# Reading a minibinder interface on a Chromatiales nucleotidyltransferase domain

The binder covers a patch where a target helix, bearing exposed leucines and a tryptophan, lies beside strands rich in aspartate. The target is a nucleotidyltransferase domain-containing protein from Chromatiales, possibly just one domain of it.

Target sequence: MKANRCAPPDLAALAAAVRPLAGRYAWRLVVLFGSVARDGRGRDLDLAVLPRVEPDLLEQGRWWSDLDALVPGIALDLLVLGPATSPLTRFEVMREGRCLFEDTVGLFDREQDRAFFLYADTQWIRDRMRELGHGRGQD

Starting binder, 65 residues: MNFDFEEEFFEFFMEKLYERLKDSSSEKERKNVKKYVRSKFRRRHRRYPDDFADHFLDMFDEFLL

A model of the two together, with the target as the first chain:
């Protein structure tokens, strides 16, 4: 067994460790994203969770604590996906993300498609506003 | 603004949040929330060091409103 300070996480081992928590807390989707997903290393482990029911803050704290215990040696950042999550944030999670858990086959693919569609529509609106070109702050 | 000011602001923020939670939560649950919220504070400061005031105000909206 090799140990180093920035060892990349074993994706299969992390997915296996996450599965019992996903069952316990009714998570629909767990996605590894950010620099660890992209580059195999980073200062933070970025995990996104799509829950079946939106959690309150106490539940989020409990989820964070249980996930943090699985990944000693790296700082955990937990992102809970919900209605307030911006299209840009969803796109960043889904574009480079690696699926660790889905409760239904194809869910990650569908969430990737949704995130891309929402972001592309938003980009069109931003492009149109740029064409109008004058920073109008009102209707 | 240095890290010591941000830690004082974080502790003030947690005092307000703790008052909202204390009657409906255990000490262990509040400890979990504090670690979680601290992770968000440190992540936002590292990612947006020049805009930290705006991002801390967003945390008030997210967690206190």
């Amino acid at each position: 067994m090799k140990a180093n300070r920035c060892a990349p996480p074993d994706l299969a081992a992390l997915a296996a460790a996450v599965r019992p928590l996903a069952g316990r807390y009714a998570w629909r989707l767990v996605v590894l994203f950010g620099s660890v997903a992209r580059d195999g290393r980073g200062r933070d482990l970025d995990l996104a969770v799509l829950p079946r029911v939106e959690p309150d803050l106490l539940e989020q704290g409990r989820w964070w604590s249980d996930l943090d215990a699985l990944v000693p040696g790296i700082a955990l950042d937990l992102l809970v996906l919900g209605p307030a999550t911006s299209p840009l944030t969803r796109f960043e999670v889904m574009r480079e993300g690696r699926c660790l858990f889905e409760d239904t086959v194809g869910l990650f693919d569908r969430e990737q498609d949704r995130a891309f569609f929402l972001y592309a529509d938003t980009q069109w609106i931003r492009d149109r506003m740029r064409e109008l070109g004058h920073g109008r702050g009102q209707d | 603004m240095n890290f010591d000011f941000e830690e004082e602001f974080f502790e003030f923020f947690m005092e307000k949040l703790y008052e909202r939670l204390k009657d409906s939560s255990s000490e262990k649950e509040r400890k979990n929330v504090k670690k979680y919220v601290r992770s968000k504070f440190r992540r936002r400061h590292r990612r947006y060091p020049d805009d930290f005031a705006d991002h801390f105000l967003d945390m008030f909206d997210e967690f206190l409103l």

The binder's second helix supplies most of the contacts, with help from the first and third. Every structure and binding verdict here comes from computation, not measurement. Each variant is made from, and compared with, the best design so far, called the template. Mutations always refer to the binder.

## F5E/K35R/V37L

Problem: Binder K35 rests against target W64, while F5 in the first helix and V37 in the second make no lasting target contact. Should F5E/K35R/V37L be considered a gain-of-binding variant?

Solution: Yes, it is predicted to gain binding, and it becomes the template. R35 stays against W64 and adds a salt bridge to target D68, L37 reaches target L57, and E5 remains out of contact. Both longer side chains plausibly help, but the credit cannot be divided.

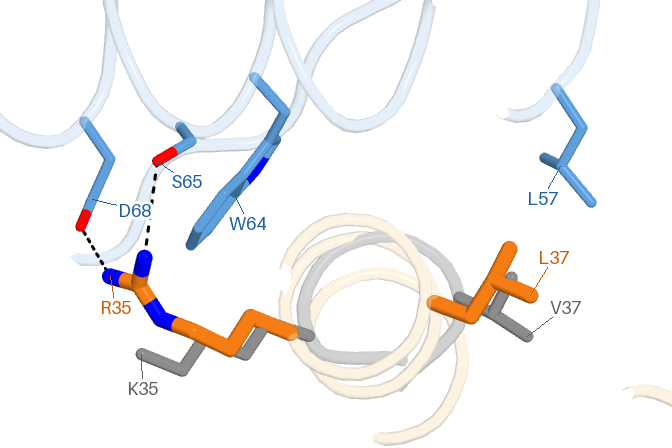
K35R and V37L with target L57, W64, S65 and D68; in the close-ups, old side chains are gray, new ones orange and target residues blue. The close-ups each come from a single predicted structure, whose polar contacts are dashed; the description keeps to bonds found in a majority of the models.

## L17Y/E29Q/K40R

Problem: Binder L17 touches target L57, and E29 touches L58 and pairs with R62. Binder K40 pairs with target D77 and hydrogen-bonds to the L78 backbone. What is the expected affinity change for L17Y/E29Q/K40R?

Solution: A large predicted decrease. The binder no longer finds a reliable position. Tyrosine may crowd L57, or arginine may fit the lysine site poorly, but neither is tested alone.

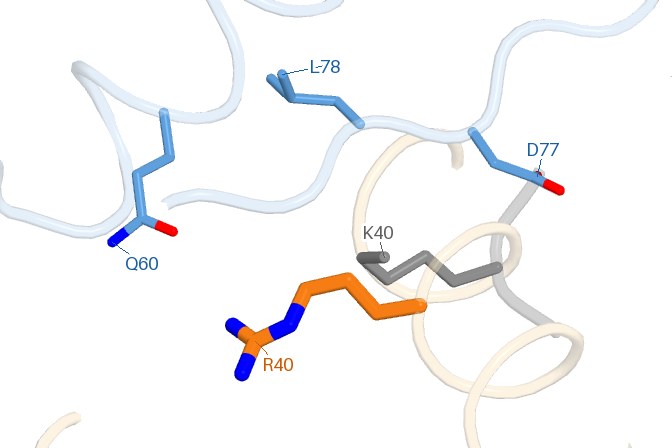
K40R with target Q60, D77 and L78.

## Y36S

Problem: Binder Y36, in the middle of the second helix, lies against target L57, Q60, G61, W64 and L78 and hydrogen-bonds to Q60. Does Y36S help or harm binding?

Solution: It harms predicted binding severely, leaving no trustworthy placement. Glycine has no side chain, so target G61 offers room for a ring, which serine is probably far too small to fill.

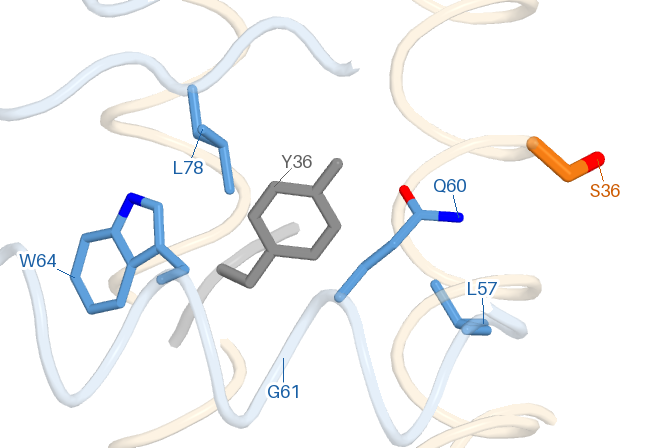
Y36S laid onto the template's pose, with target L57, Q60, G61, W64 and L78.

## E29D/L37A/S39N

Problem: Binder E29 meets target L58 and R62, L37 touches L57, and S39 touches and hydrogen-bonds to W64. How is E29D/L37A/S39N expected to bind relative to the template?

Solution: Likely much more weakly. D29 keeps the R62 salt bridge but leaves L58, and A37 falls short of the target. N39 still touches W64 but hydrogen-bonds to the target L76 backbone instead. Binder Y36 also loses target L78. Thinner nonpolar contact is a plausible shared cause.

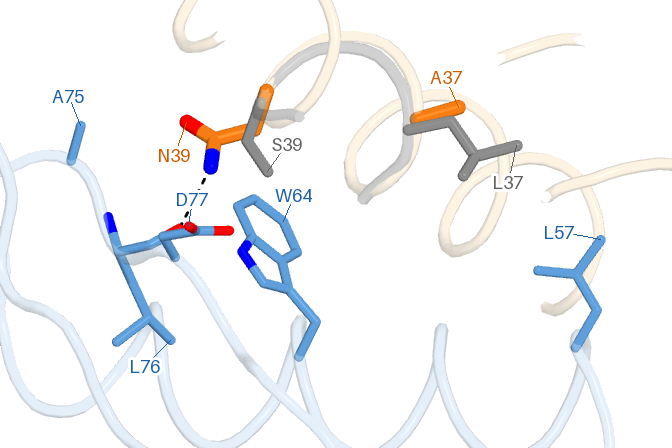
S39N and L37A with target L57, W64, A75, L76 and D77.

## E29Q

Problem: Binder E29 lies against target L58 and forms a salt bridge with R62. Should E29Q count as a gain-of-binding variant?

Solution: No, predicted binding is about neutral, and the template stays. Q29 keeps the L58 contact without the salt bridge, suggesting that this charge pair contributes little.

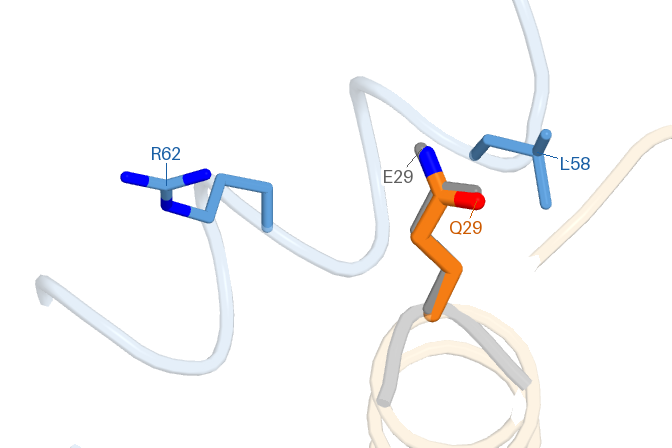
E29Q with target L58 and R62.

## Y36H

Problem: The ring of binder Y36 spans target L57, Q60, G61, W64 and L78, with a hydrogen bond to Q60. What affinity change is expected for Y36H?

Solution: A large predicted decrease. H36 keeps Q60, hydrogen bond included, along with W64 and L78, but loses L57 and G61. Binder E29 leaves target L58, and binder S39 shifts its hydrogen bond from W64 to the L76 backbone. The smaller, more polar ring apparently covers this site too poorly.

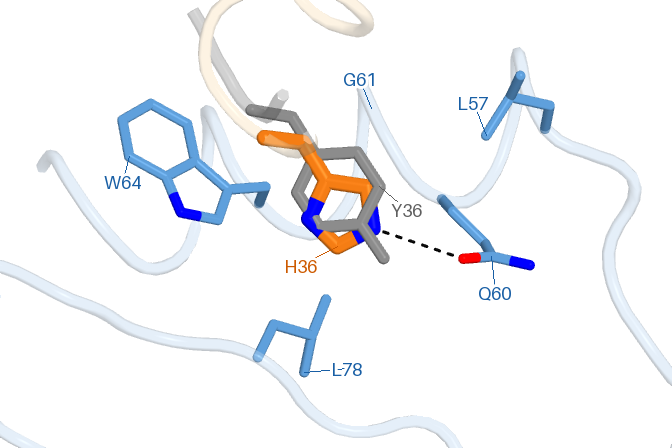
Y36H with target L57, Q60, G61, W64 and L78.

## L17V

Problem: Binder L17, in the first helix, leans against target L57. Does L17V help or harm binding?

Solution: It helps in the prediction, and this variant becomes the template. V17 only grazes L57, so the contacts do not explain the gain. A shorter side chain might let the neighboring helices settle better.

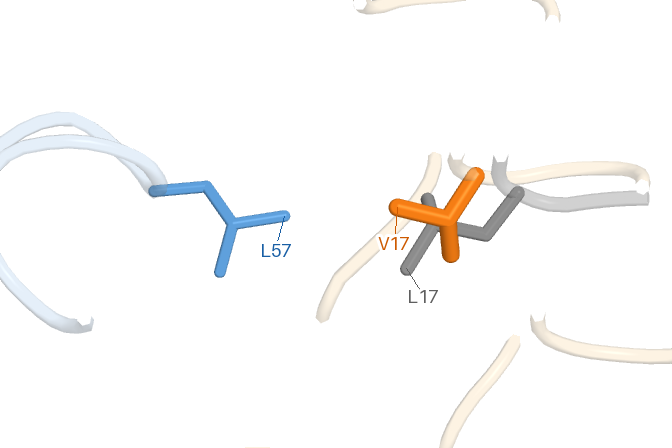
L17V with target L57.

## S24V

Problem: Binder S24, in the loop after the first helix, just brushes target L58. What binding outcome is expected for S24V?

Solution: Likely comparable to the template, which is kept. V24 also only skims L58, so its nonpolar surface probably lies too far away to matter.

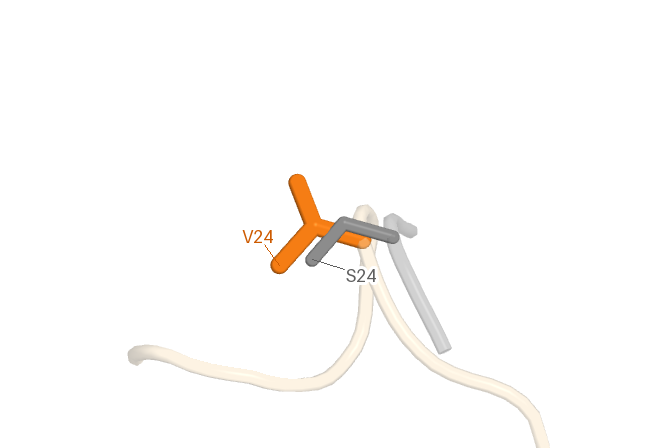
S24V, with no target residue close enough to be drawn.

## E29Q/Y36N/S39I

Problem: Binder E29 contacts target L58 and R62, Y36 fills the site around G61, and S39 hydrogen-bonds to W64. Is E29Q/Y36N/S39I a gain-of-binding variant?

Solution: No, it is predicted to lose binding heavily, and its position becomes uncertain. E29Q was neutral alone, whereas shrinking Y36 was costly, so Y36N is the leading suspect. S39I cannot be judged separately.

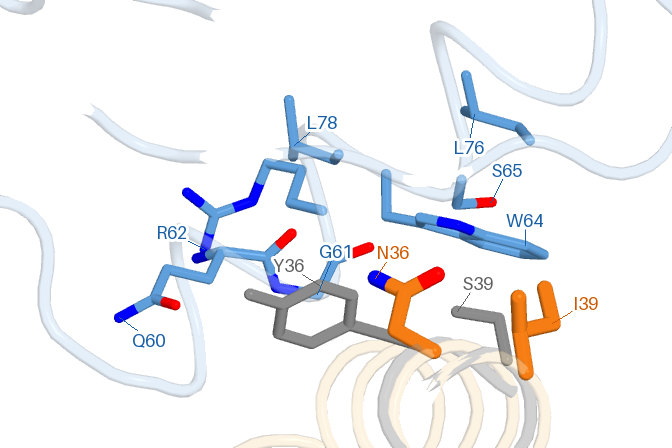
Y36N and S39I laid onto the template's pose, with target Q60, G61, R62, W64, S65, L76 and L78.

## N32F/V33T/R43L

Problem: Binder N32 sits against target G61 and hydrogen-bonds to S65, and V33 touches L57 and L58. Binder R43 forms salt bridges with target D44, D46 and D77. What is the expected affinity change for N32F/V33T/R43L?

Solution: A steep predicted decrease, with no dependable binding arrangement. Leucine cannot balance the aspartates' charge, threonine brings a hydroxyl to the target's leucines, and phenylalanine replaces a hydrogen-bonding group with bulk. Any of these could be responsible.

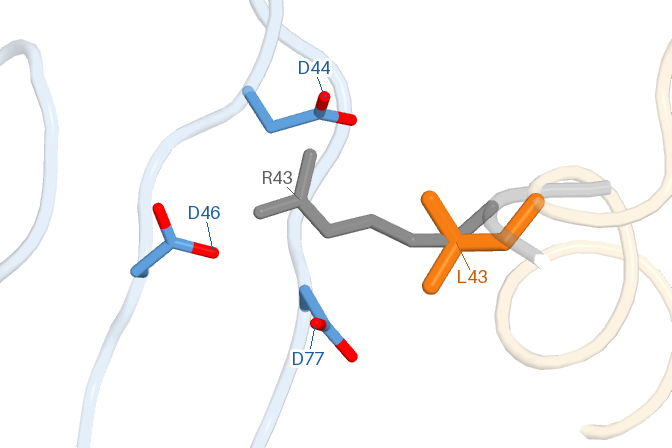
R43L laid onto the template's pose, with target D44, D46 and D77.

## E29P/N32L/F63Y

Problem: Binder E29 meets target L58 and R62, N32 meets G61 and S65, and F63 in the third helix touches L57. Does E29P/N32L/F63Y help or harm binding?

Solution: It harms modelled binding greatly, and the complex cannot be placed with confidence. Proline may distort the second helix, leucine cannot make the side-chain hydrogen bond to S65, and tyrosine adds polarity near L57. Their effects are not separable.

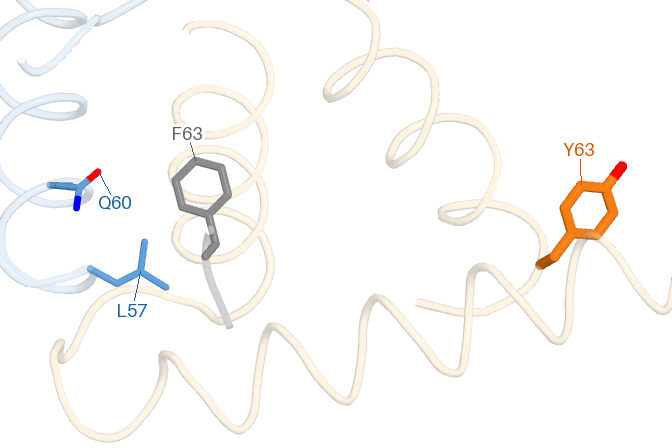
F63Y laid onto the template's pose, with target L57 and Q60.

## Y36F

Problem: Binder Y36 touches target L57, Q60, G61, W64 and L78 and makes a hydrogen bond to Q60. How is Y36F expected to compare with the template?

Solution: Likely about equal in binding, so the template stays. F36 touches the same residues without the hydrogen bond. Histidine kept a bond to Q60 and fared badly, so the large nonpolar ring appears to be what counts.

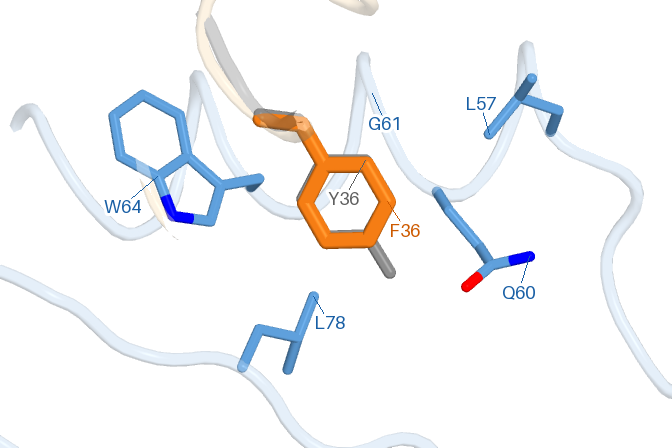
Y36F with target L57, Q60, G61, W64 and L78.

## S39V

Problem: Binder S39, about a helical turn beyond Y36, touches and hydrogen-bonds to target W64. Should S39V be considered a gain-of-binding variant?

Solution: Yes, it is predicted to gain binding and becomes the template. V39 leaves W64 and rests against target D77. Binder L21 gains target L57, while E29 loosens from L58 and L37 from L57. Binder R43 loses close packing with D77 but keeps the salt bridge. A compact nonpolar group may seat the helix better, though these mixed shifts offer no clear explanation.

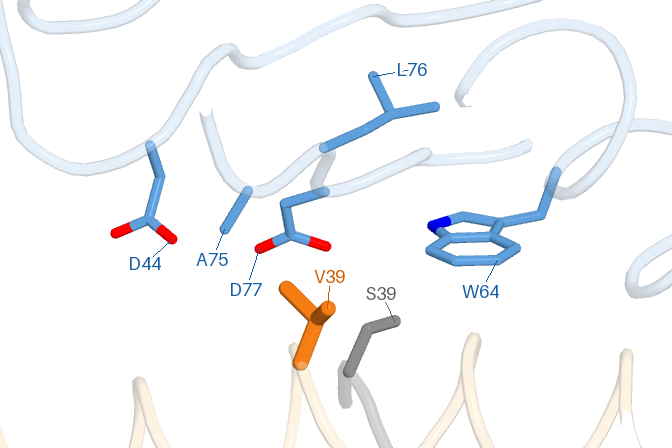
S39V with target D44, W64, A75, L76 and D77.

## E29R

Problem: In the current template, binder E29 only grazes target L58 and R62. What affinity change is expected for E29R?

Solution: A large predicted decrease, with no convincing docked position. Since neutral glutamine was tolerated earlier, losing the negative charge is probably not the trouble. A long positive side chain beside target R62 more likely causes repulsion or crowding.

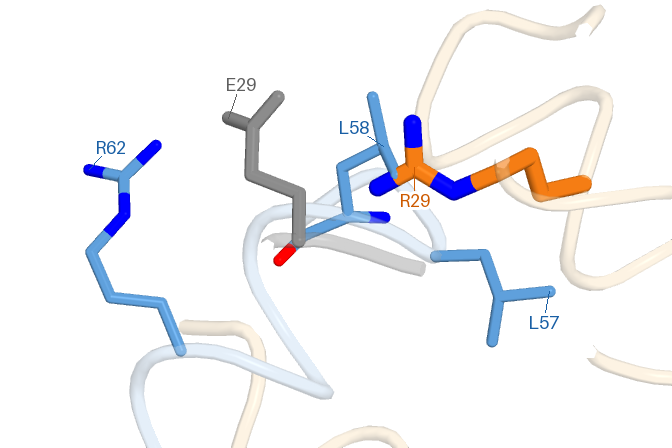
E29R laid onto the template's pose, with target L57, L58 and R62.

## L21M/Y36I/F63V

Problem: Binder L21 in the first helix touches target L57 and L58, Y36 covers the site around G61, and F63 now only brushes L57 and Q60. Does L21M/Y36I/F63V help or harm binding?

Solution: It harms predicted binding badly, and no reliable arrangement emerges. Isoleucine is nonpolar but lacks a broad, flat ring, so the result fits the other mutations at 36. L21M and F63V may also contribute.

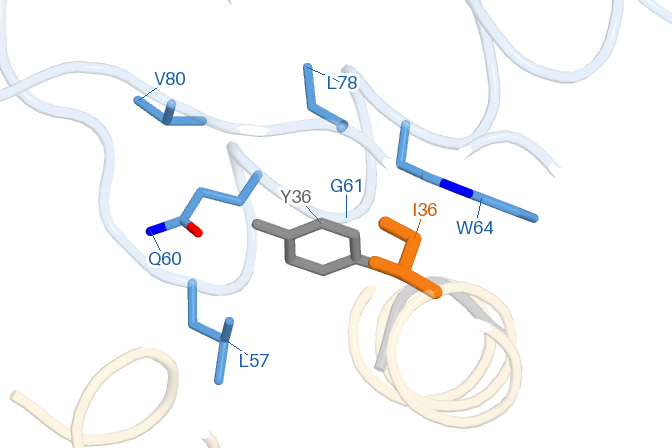
Y36I laid onto the template's pose, with target L57, Q60, G61, W64, L78 and V80.

## S25I/V39M/K40R

Problem: Binder loop residue S25 touches target L58, V39 touches D77, and K40 engages D77 and the L78 backbone. What binding outcome is expected for S25I/V39M/K40R?

Solution: Likely far weaker than the template. I25 and R40 keep their predecessors' contacts, while M39 moves to target W64, A75 and L76. Binder L37 and R43 regain packing with target L57 and D77, respectively, but L21 loses L57, N32 loosens from S65, and R46 draws away from target R43. Methionine may be too long here, but the contacts do not single out a cause.

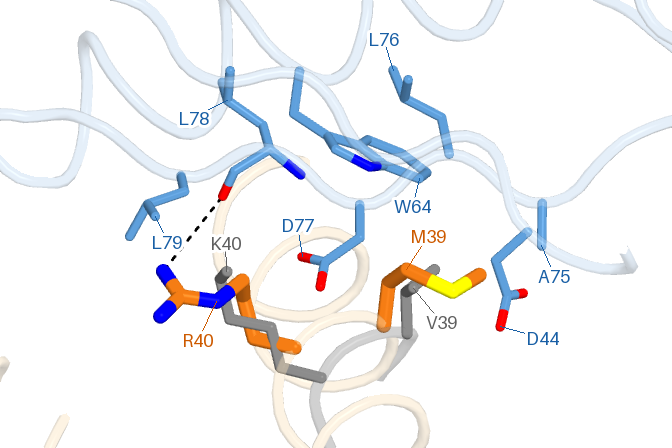
V39M and K40R with target D44, W64, A75, L76, D77, L78 and L79.

## F63I

Problem: Binder F63 makes only glancing contact with target L57 and Q60. Should F63I count as a gain-of-binding variant?

Solution: No, it is predicted to lose binding, and the template stays. I63 still grazes L57, and so small a contact change explains little. The ring may help support the binder's own fold.

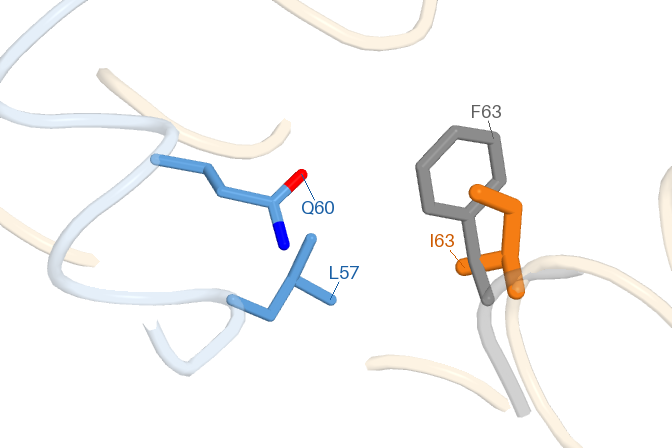
F63I with target L57 and Q60.

## What this target wants from a binder

The best design carries F5E/L17V/K35R/V37L/S39V. It is predicted to bind far better than the starting binder, with a confidently modelled interface.

Final binder: MNFDEEEEFFEFFMEKVYERLKDSSSEKERKNVKRYLRVKFRRRHRRYPDDFADHFLDMFDEFLL

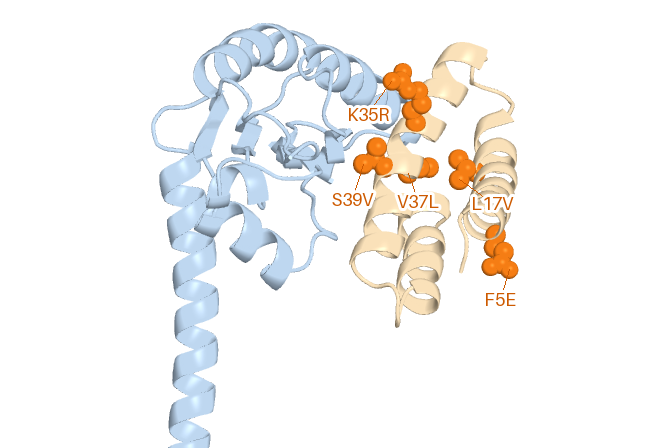
The whole final complex, with the target pale blue, the binder pale orange and side chains that differ from the start as orange spheres.

The predictions favor a large aromatic ring, tyrosine or phenylalanine, at binder position 36, covering target G61 among L57, Q60, W64 and L78. Around it, binder L21 and V33 give nonpolar cover to target L57 and L58, and N32 hydrogen-bonds to S65.

The target's acidic residues are met by positive side chains: binder R35 at D68, K40 at D77, R43 at D44, D46 and D77, and R46 at D44. These pairings persist in the best model, although none is tested by a single mutation.

Single mutations favor compact valine at binder positions 17 and 39, and phenylalanine over isoleucine at 63. Position 24 accepts serine or valine, and 29 accepts glutamate or glutamine.

The predictions argue against smaller or more polar residues at 36 and against arginine at 29. K40R and nonpolar replacements for N32 or R43 also deserve caution, though they appear only in combinations that lose predicted binding.